The binder covered a surface of carboxyvinyl-carboxyphosphonate phosphorylmutase, from the Terrabacteria group, where alanine-rich loops and a few hydrophobic side chains lie among charged residues. The starting design, a 64-residue minibinder, met this surface with its first and third helices. All structures and changes in binding described here were predicted by computation, not observed in experiments.

Target sequence: MNATLSEQAVLLRDLHHGARPLVLPNAWDVASARLVEKAGFPVIATSSGAIASSLGYEDTNSMPVEEAFGAVARIAQNVSIPVTADMEGGYHLSPVEFVTRLLDAGAVGCNIEDTDHDAGSGLLPVEQHADWLRAVKDAAAERGIDIVINARLDAMRQTGDEAALFDEALRRAGRYLEAGADCVFPIKMAAEAQIADFVARVNGPVNILGAAAPPLPRLAQLGVARVSFAGTLMSKTYASMTAALADIARASSASV

Starting binder and initial lead: SEEERRRQALFKLVSLLKEMMDTGDPEAEEKYKEVKEQFKSASADEINAIFDEAFEKFVELNGY

The predicted pose of the binder on its target:
């Protein structure tokens, strides 16, 4: 018997406060999600970029909302552990509609980024995004489910002075945690000194992308709460397939 | 210090390039070799500029 969504949300939240980091290899389909579950990881994290690529979309913004939530639903229906879904910037959905679709898909957490994808703008105004996050938490509470929000901070991807961008990431982290985010994710933050300083100054769990960061044991020592991998597992999977296809092609040519 | 900044910049660039090689980026191995040969002559700012460019490519190839 599977845990209820409410029980899954509690479990997911508690895993952000454990003695060791929550390690989240990202999935993009039912097969990859089953492999993650079978390997003993306690949570499925989806990758929107990997989902979009596997469905044939050139960028995630061109993927229809229905297909984005549909892919999450297929994954959630085929695993027995909590699912957290990378939902970009929220697909321009109202907070109530976002929560309805997220919970109906069977996810109990989400990644939400503060990049303004419209008109080439950089970041959403901090208070606008914070208000949206707060409204999402409130809508989920109306459903009796305290979903886990991982607020991705895109400040360090902006153009500018590195120290100023770090300070902006820190400021936004505080505002999103105050608004009800359960974890903050400063994308592109990879230098050990920056990670240590950020973790020391943020009053909440921190997610780091494992792909360009110190090794997991060191991230644990630094107090990082969560480590994710974006679409890198899909890329590694298809790199292996590419190598196998090259071998098959060579064998075919040699037999001729 | 400048030397510590250089060390941190090199660490994150090397880590990223190794990941890009593992994810099948065709240019990453050659860039990795270039960085290894040039690292003692480059400033932290120069290394970070290379990291910024590589990181955007990494995001494009691997998604969010």
């Amino acid at each position: 018997m599977n845990a209820t969504l409410s029980e899954q949300a509690v479990l997911l939240r508690d895993l952000h406060h454990g003695a060791r980091p929550l390690v989240l290899p990202n999935a993009w389909d039912v097969a990859s999600a089953r492999l993650v579950e079978k390997a003993g990881f306690p949570v499925i994290a989806t990758s929107s970029g990997a989902i979009a690529s596997s469905l044939g979309y050139e960028d995630t913004n061109s993927m229809p909302v229905e297909e984005a939530f549909g892919a999450v639903a297929r994954i959630a229906q085929n695993v027995s552990i909590p699912v957290t879904a990378d939902m970009e910037g929220g697909y321009h959905l109202s907070p109530v509609e976002f929560v309805t679709r997220l919970l109906d898909a069977g996810a109990v957490g989400c990644n939400i980024e503060d990049t303004d994808h419209d008109a080439g703008s950089g970041l959403l105004p901090v208070e606008q995004h914070a208000d949206w996050l707060r409204a999402v938490k409130d809508a989920a509470a109306e459903r009796g489910i305290d979903i886990v929000i991982n607020a991705r901070l895109d400040a360090m991807r902006q153009t500018g002075d590195e120290a100023a961008l770090f300070d902006e990431a820190l400021r936004r982290a505080g505002r999103y945690l105050e608004a009800g985010a359960d974890c903050v994710f400063p994308i592109k933050m990879a230098a050990e000194a920056q990670i240590a300083d950020f973790v020391a100054r943020v009053n909440g769990p921190v997610n780091i992308l494992g792909a360009a960061a110190p090794p997991l044991p060191r991230l644990a020592q630094l107090g990082v709460a969560r480590v994710s991998f974006a679409g890198t597992l899909m890329s590694k999977t298809y790199a292996s397939m590419t190598a196998a296809l090259a071998d098959i092609a060579r064998a075919s040519s040699a037999s001729v | 210090s400048e030397e510590e900044r250089r060390r941190q910049a090199l660490f994150k660039l090397v880590s990223l390039l190794k990941e890009m090689m593992d994810t099948g980026d065709p240019e990453a191995e050659e860039k990795y070799k270039e960085v290894k040969e040039q690292f003692k002559s480059a400033s932290a700012d120069e290394i970070n500029a290379i990291f910024d460019e590589a990181f955007e490519k990494f995001v494009e190839l691997n998604g969010y």

Target residues are labelled as such; all others belong to the binder.

## Design 1: K12G, D22F, E56R

In helix 1, K12 formed a salt bridge with target E162 and lay against target A190 and A191, while D22 grazed target K236. E56, in helix 3, paired with target R157. The edited design scored far below the start and could not be placed reliably. Removing two charge pairs was a plausible cause, although no edit was isolated.

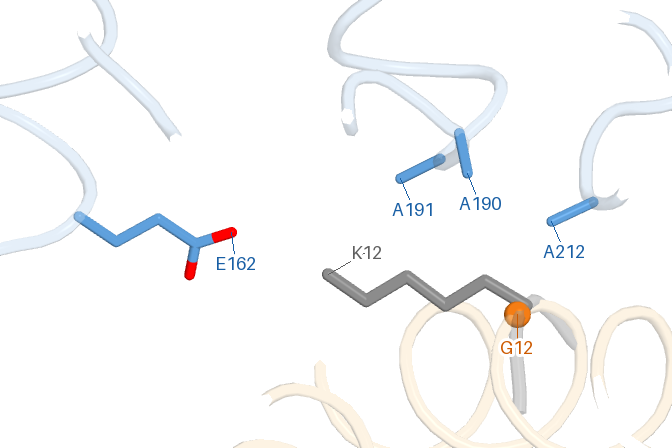
K12G overlaid on the earlier pose near target E162, A190 and A191, with the old side chain gray, the new residue orange and target residues blue. Dashes in these pictures mark polar contacts in a single prediction; the text counts only contacts that most of the models share.

## Design 2: D52S, E56Q, F58W

Along helix 3, D52 paired with target K188, E56 paired with target R157, and F58 rested on target A211 and T232. Computed binding went down sharply. No dependable binding position emerged, so neutralizing the acids and enlarging the ring both remained possible explanations.

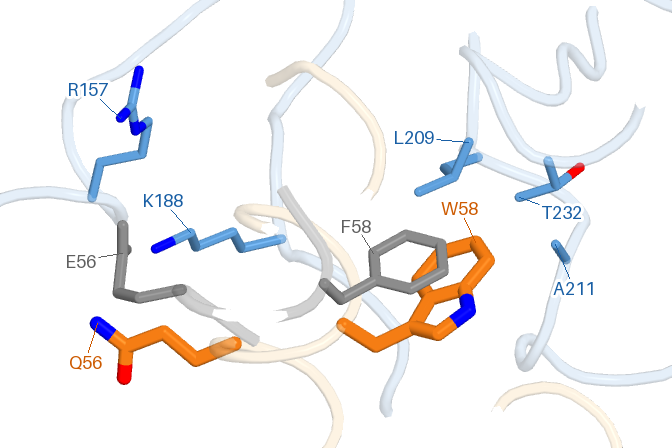
F58W and E56Q with target R157, K188, L209, A211 and T232.

## Design 3: F11I, L16M, E19V

In helix 1, F11 contacted target P214, L16 contacted target A212, and E19 touched target A211 while pairing with target K236. The design scored about level with the start and was not kept. I11 had no stable partner, M16 still met target A212, and V19 lay against target A211 and A212. F58 also reached target L209. The lost contacts may have mattered little, or the new nonpolar packing may have offset them.

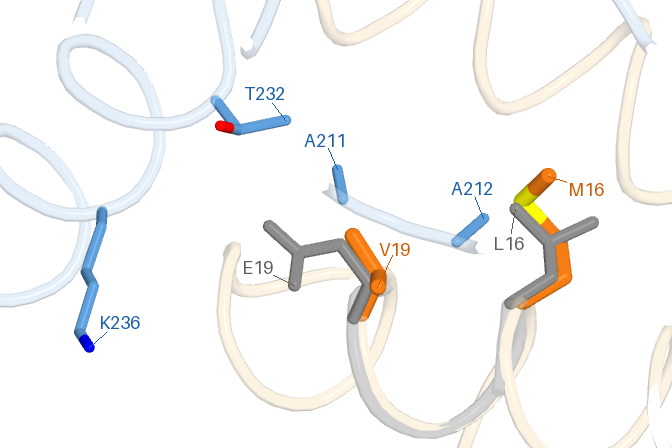
E19V and L16M with target A211, A212, T232 and K236.

## Design 4: D52S

This single edit replaced the helix 3 aspartate that paired with target K188. It came out far behind the start in the prediction, with no trustworthy placement. Serine is short and uncharged, so the salt bridge was probably an anchor, and its loss could suffice to explain design 2.

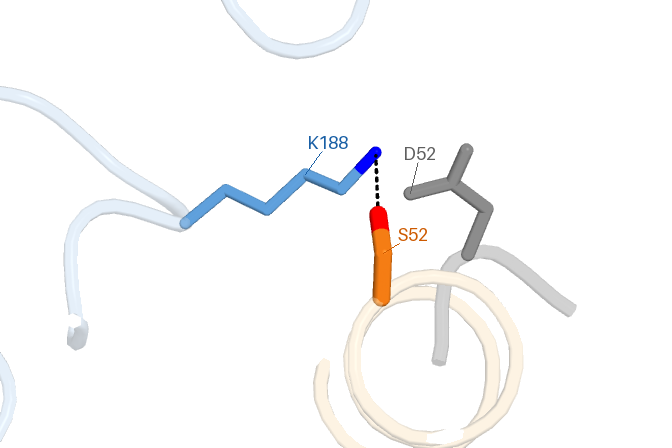
D52S beside target K188.

## Design 5: S15T, N48Q, V59E

S15 in helix 1 sat against target A212, while N48 and V59 in helix 3 only brushed target E162 and R157, respectively. Computed binding went up, and this design became the current lead.

T15 and Q48 kept much the same contacts, but E59 lay along target R157 and took over the salt bridge from E56. F55 left target R157 and joined F58 on target L209, and Y64 gained a backbone hydrogen bond to target S48. A better-placed acid may have settled the helix, though the credit could not be divided among the edits.

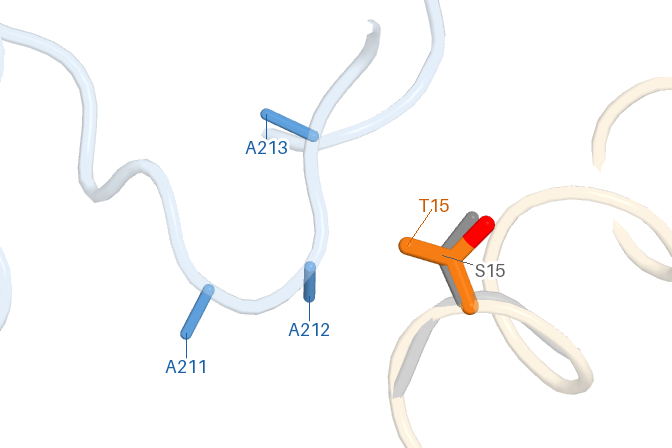
S15T with target A211, A212 and A213.

## Design 6: E59K

The edit reversed the charge of the residue now paired with target R157. The result was far inferior to the current lead by the score, and its position on the target was uncertain. Lysine probably replaced attraction to the arginine with repulsion.

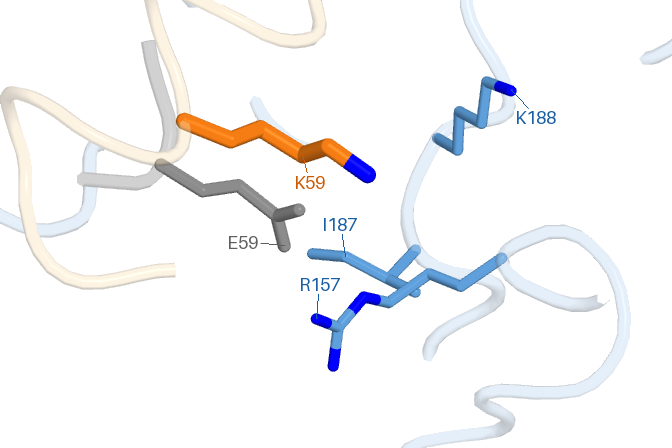
E59K with target R157, I187 and K188.

## Design 7: G63N

G63, in the loop after helix 3, lightly touched target S47, G49 and G231. The design scored below the current lead. N63 pressed against target G49, but backbone hydrogen bonds from N62 to target G231 and from Y64 to target S48 disappeared, as did the contact of F58 with target L209. Glycine's small size and flexibility likely let the neighbouring backbone approach the target closely.

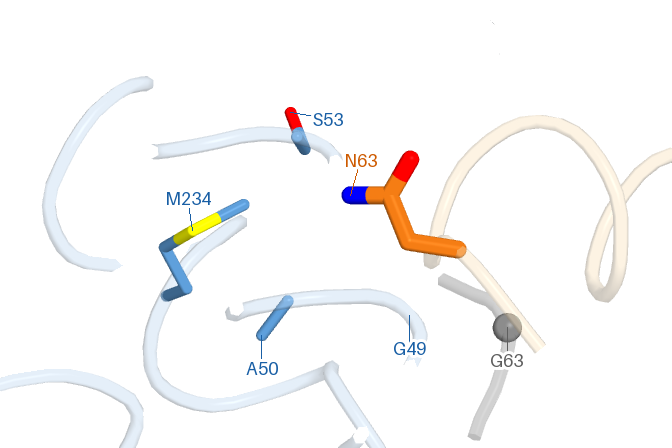
G63N with target G49, A50, S53 and M234.

## Design 8: K12R, E19I, T23D

In helix 1, K12 paired with target E162 and touched target A190, while E19 paired with target K236 and touched target A211 and T232. T23 leaned on target T232, S235 and K236. Computed binding went down steeply, leaving no reliable contacts to interpret. Since design 3 had tolerated losing the E19 bridge, the bulkier arginine or the new charge at position 23 may have contributed.

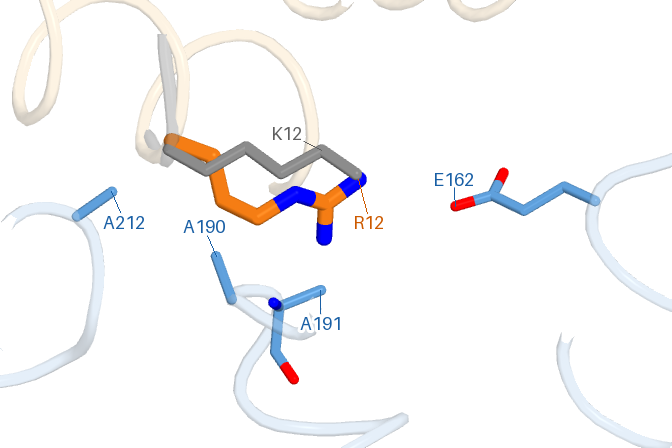
K12R overlaid on the earlier pose, with target E162, A190, A191 and A212.

## Design 9: K36M, I50L, L61K

K36 in helix 2 and I50 in helix 3 had no persistent target partners, whereas the backbone of L61 hydrogen-bonded to target S235. This design came out ahead in the prediction, and all three edits were carried forward. M36 and L50 stayed out of the interface, K61 only skimmed target S235, and Y64 gained a backbone hydrogen bond to target S47. The edited residues' contacts did not explain the gain, which may have been indirect.

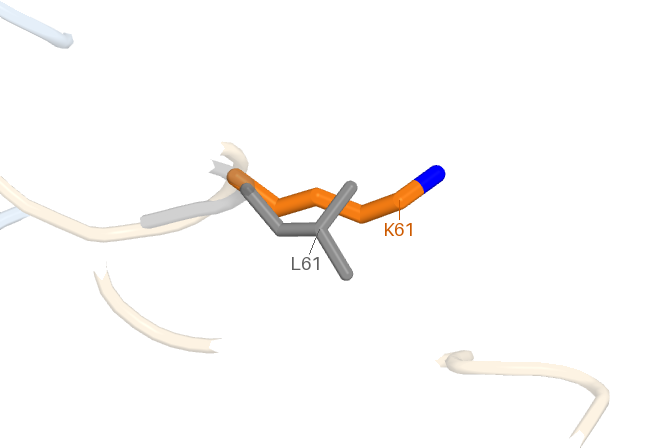
L61K, with no target residue near enough to be drawn.

## Design 10: Q48E

Q48 in helix 3 made glancing contact with target E162. Computed binding was essentially unchanged, and the current lead kept its glutamine. E48 brought two negative charges close together, a repulsion perhaps softened by water at the edge of the interface.

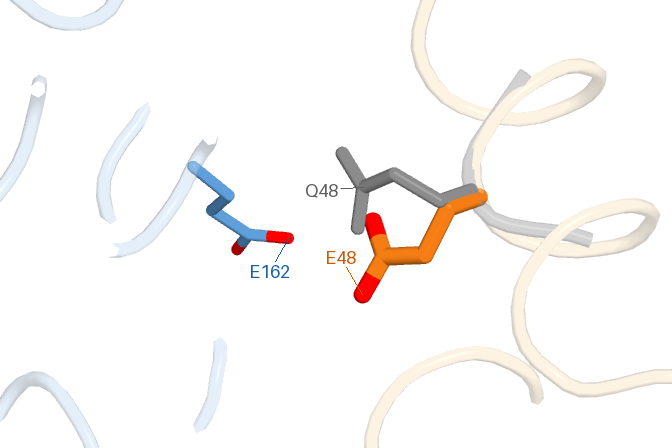
Q48E beside target E162.

## Design 11: Q8E, K12P, E59V

Q8 in helix 1 touched target A191 and hydrogen-bonded to the backbone of target E192. K12 and E59 held salt bridges to target E162 and R157, respectively. By the score, the design was inferior to the current lead.

E8 lost the hydrogen bond, P12 met target A190 and A191 without a charge pair, and V59 scarcely reached target R157. However, E56 and F55 returned to that arginine, and Q48 settled against target E162, which may have cushioned the losses.

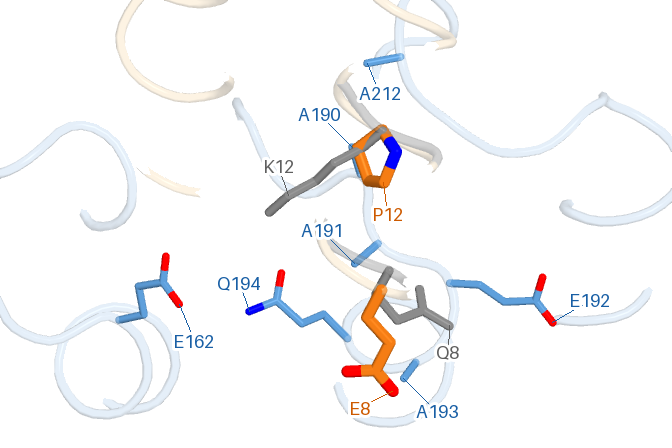
K12P and Q8E with target E162, A190, A191, E192 and A193.

## Design 12: F11S

The ring of F11, in helix 1, rested on target P214. With serine there, the design scored above the current lead and replaced it. S11 made no lasting target contact, but Q8 gained a hydrogen bond to the backbone of target A193. The ring appeared dispensable, as in design 3, and a smaller residue may have let this end of the helix sit better.

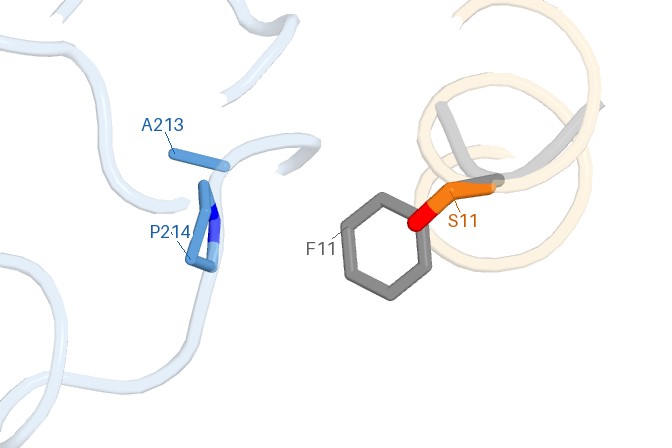
F11S with target A213 and P214.

## Design 13: Q8E, K12P, D22A

Q8 now bonded to the backbone of target E192 and A193, K12 still paired with target E162, and D22 lay at the fringe of target K236. The prediction put this design far behind the current lead and gave no credible bound arrangement. Glutamate cannot donate hydrogen bonds as glutamine does, and proline both removes the charge and strains a helix, so either could have contributed.

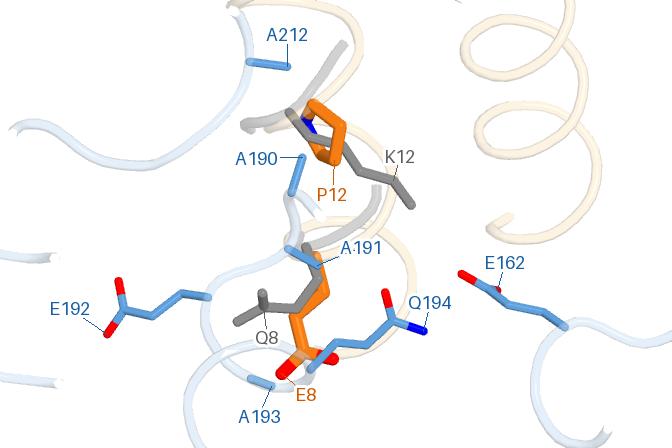
K12P and Q8E overlaid on the earlier pose, with target E162, A190, E192 and A193.

## Design 14: K12P

Here proline alone replaced the lysine that lay across target A190 and A191 and paired with target E162. Computed binding went far down, and the binder could not be positioned with confidence. This edit was thus enough for a large loss, probably through the missing bridge, a distorted helix or both. The milder drop in design 11 suggested that its cost depended on the surrounding sequence.

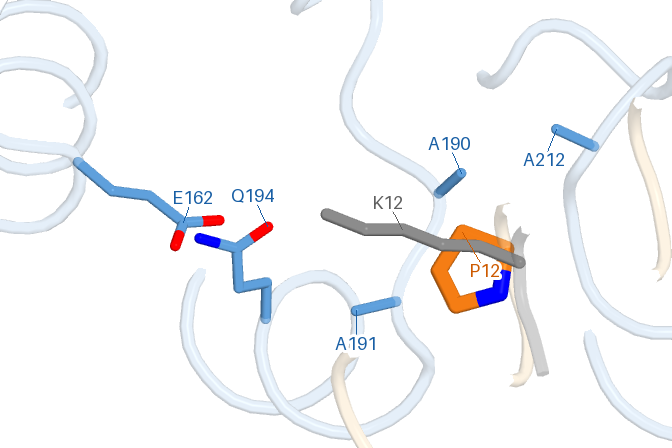
K12P overlaid on the earlier pose, with target E162, A190 and A191.

## Design 15: T15S, E19L, F51V

T15 touched target A212, E19 touched target A211 and paired with target K236, and F51 in helix 3 covered target K188 and A212. The design scored far below the current lead, with no secure placement. Serine at 15 and a nonpolar residue at 19 had been tolerated earlier, making the loss of the F51 ring a reasonable but unproven cause.

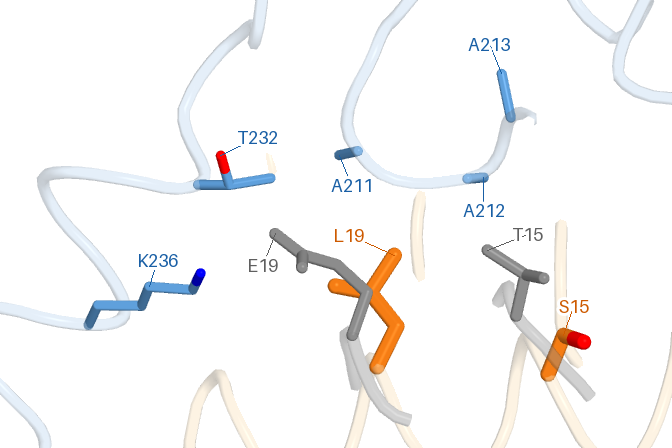
E19L and T15S with target A211, A212, T232 and K236.

## The resulting binder

Design 12 was the best overall and came out far ahead of the start in the prediction, with a confidently modelled interface. It carried F11S, S15T, K36M, N48Q, I50L, V59E and L61K.

Final sequence: SEEERRRQALSKLVTLLKEMMDTGDPEAEEKYKEVMEQFKSASADEIQALFDEAFEKFEEKNGY

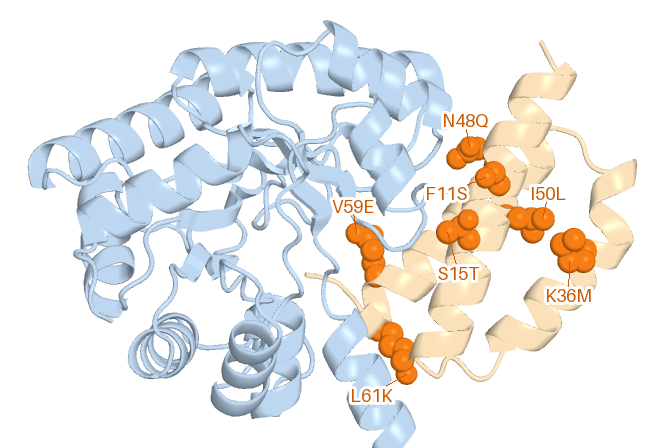
The whole final complex, with the target pale blue, the binder pale orange and side chains that differ from the start as orange spheres.

The predictions favored complementary charges: lysine at binder position 12 facing target E162, and acids at 52 and 59 facing target K188 and R157. Alongside these, the rings of F51, F55 and F58 covered the surface around target I187, K188, L209, A211 and A212, although none was edited alone. T15, L16, E19 and T23 completed the helix 1 face.

At one end, the favored arrangement had a hydrogen-bond donor, Q8, facing the target backbone, with a small residue at 11. At the other, glycine at 63 accompanied backbone hydrogen bonds from N62 and Y64, and Y64 nestled among target F185, I187 and L209. The predictions disfavored proline at 12, loss of the acid at 52, a positive charge at 59 and a larger residue at 63.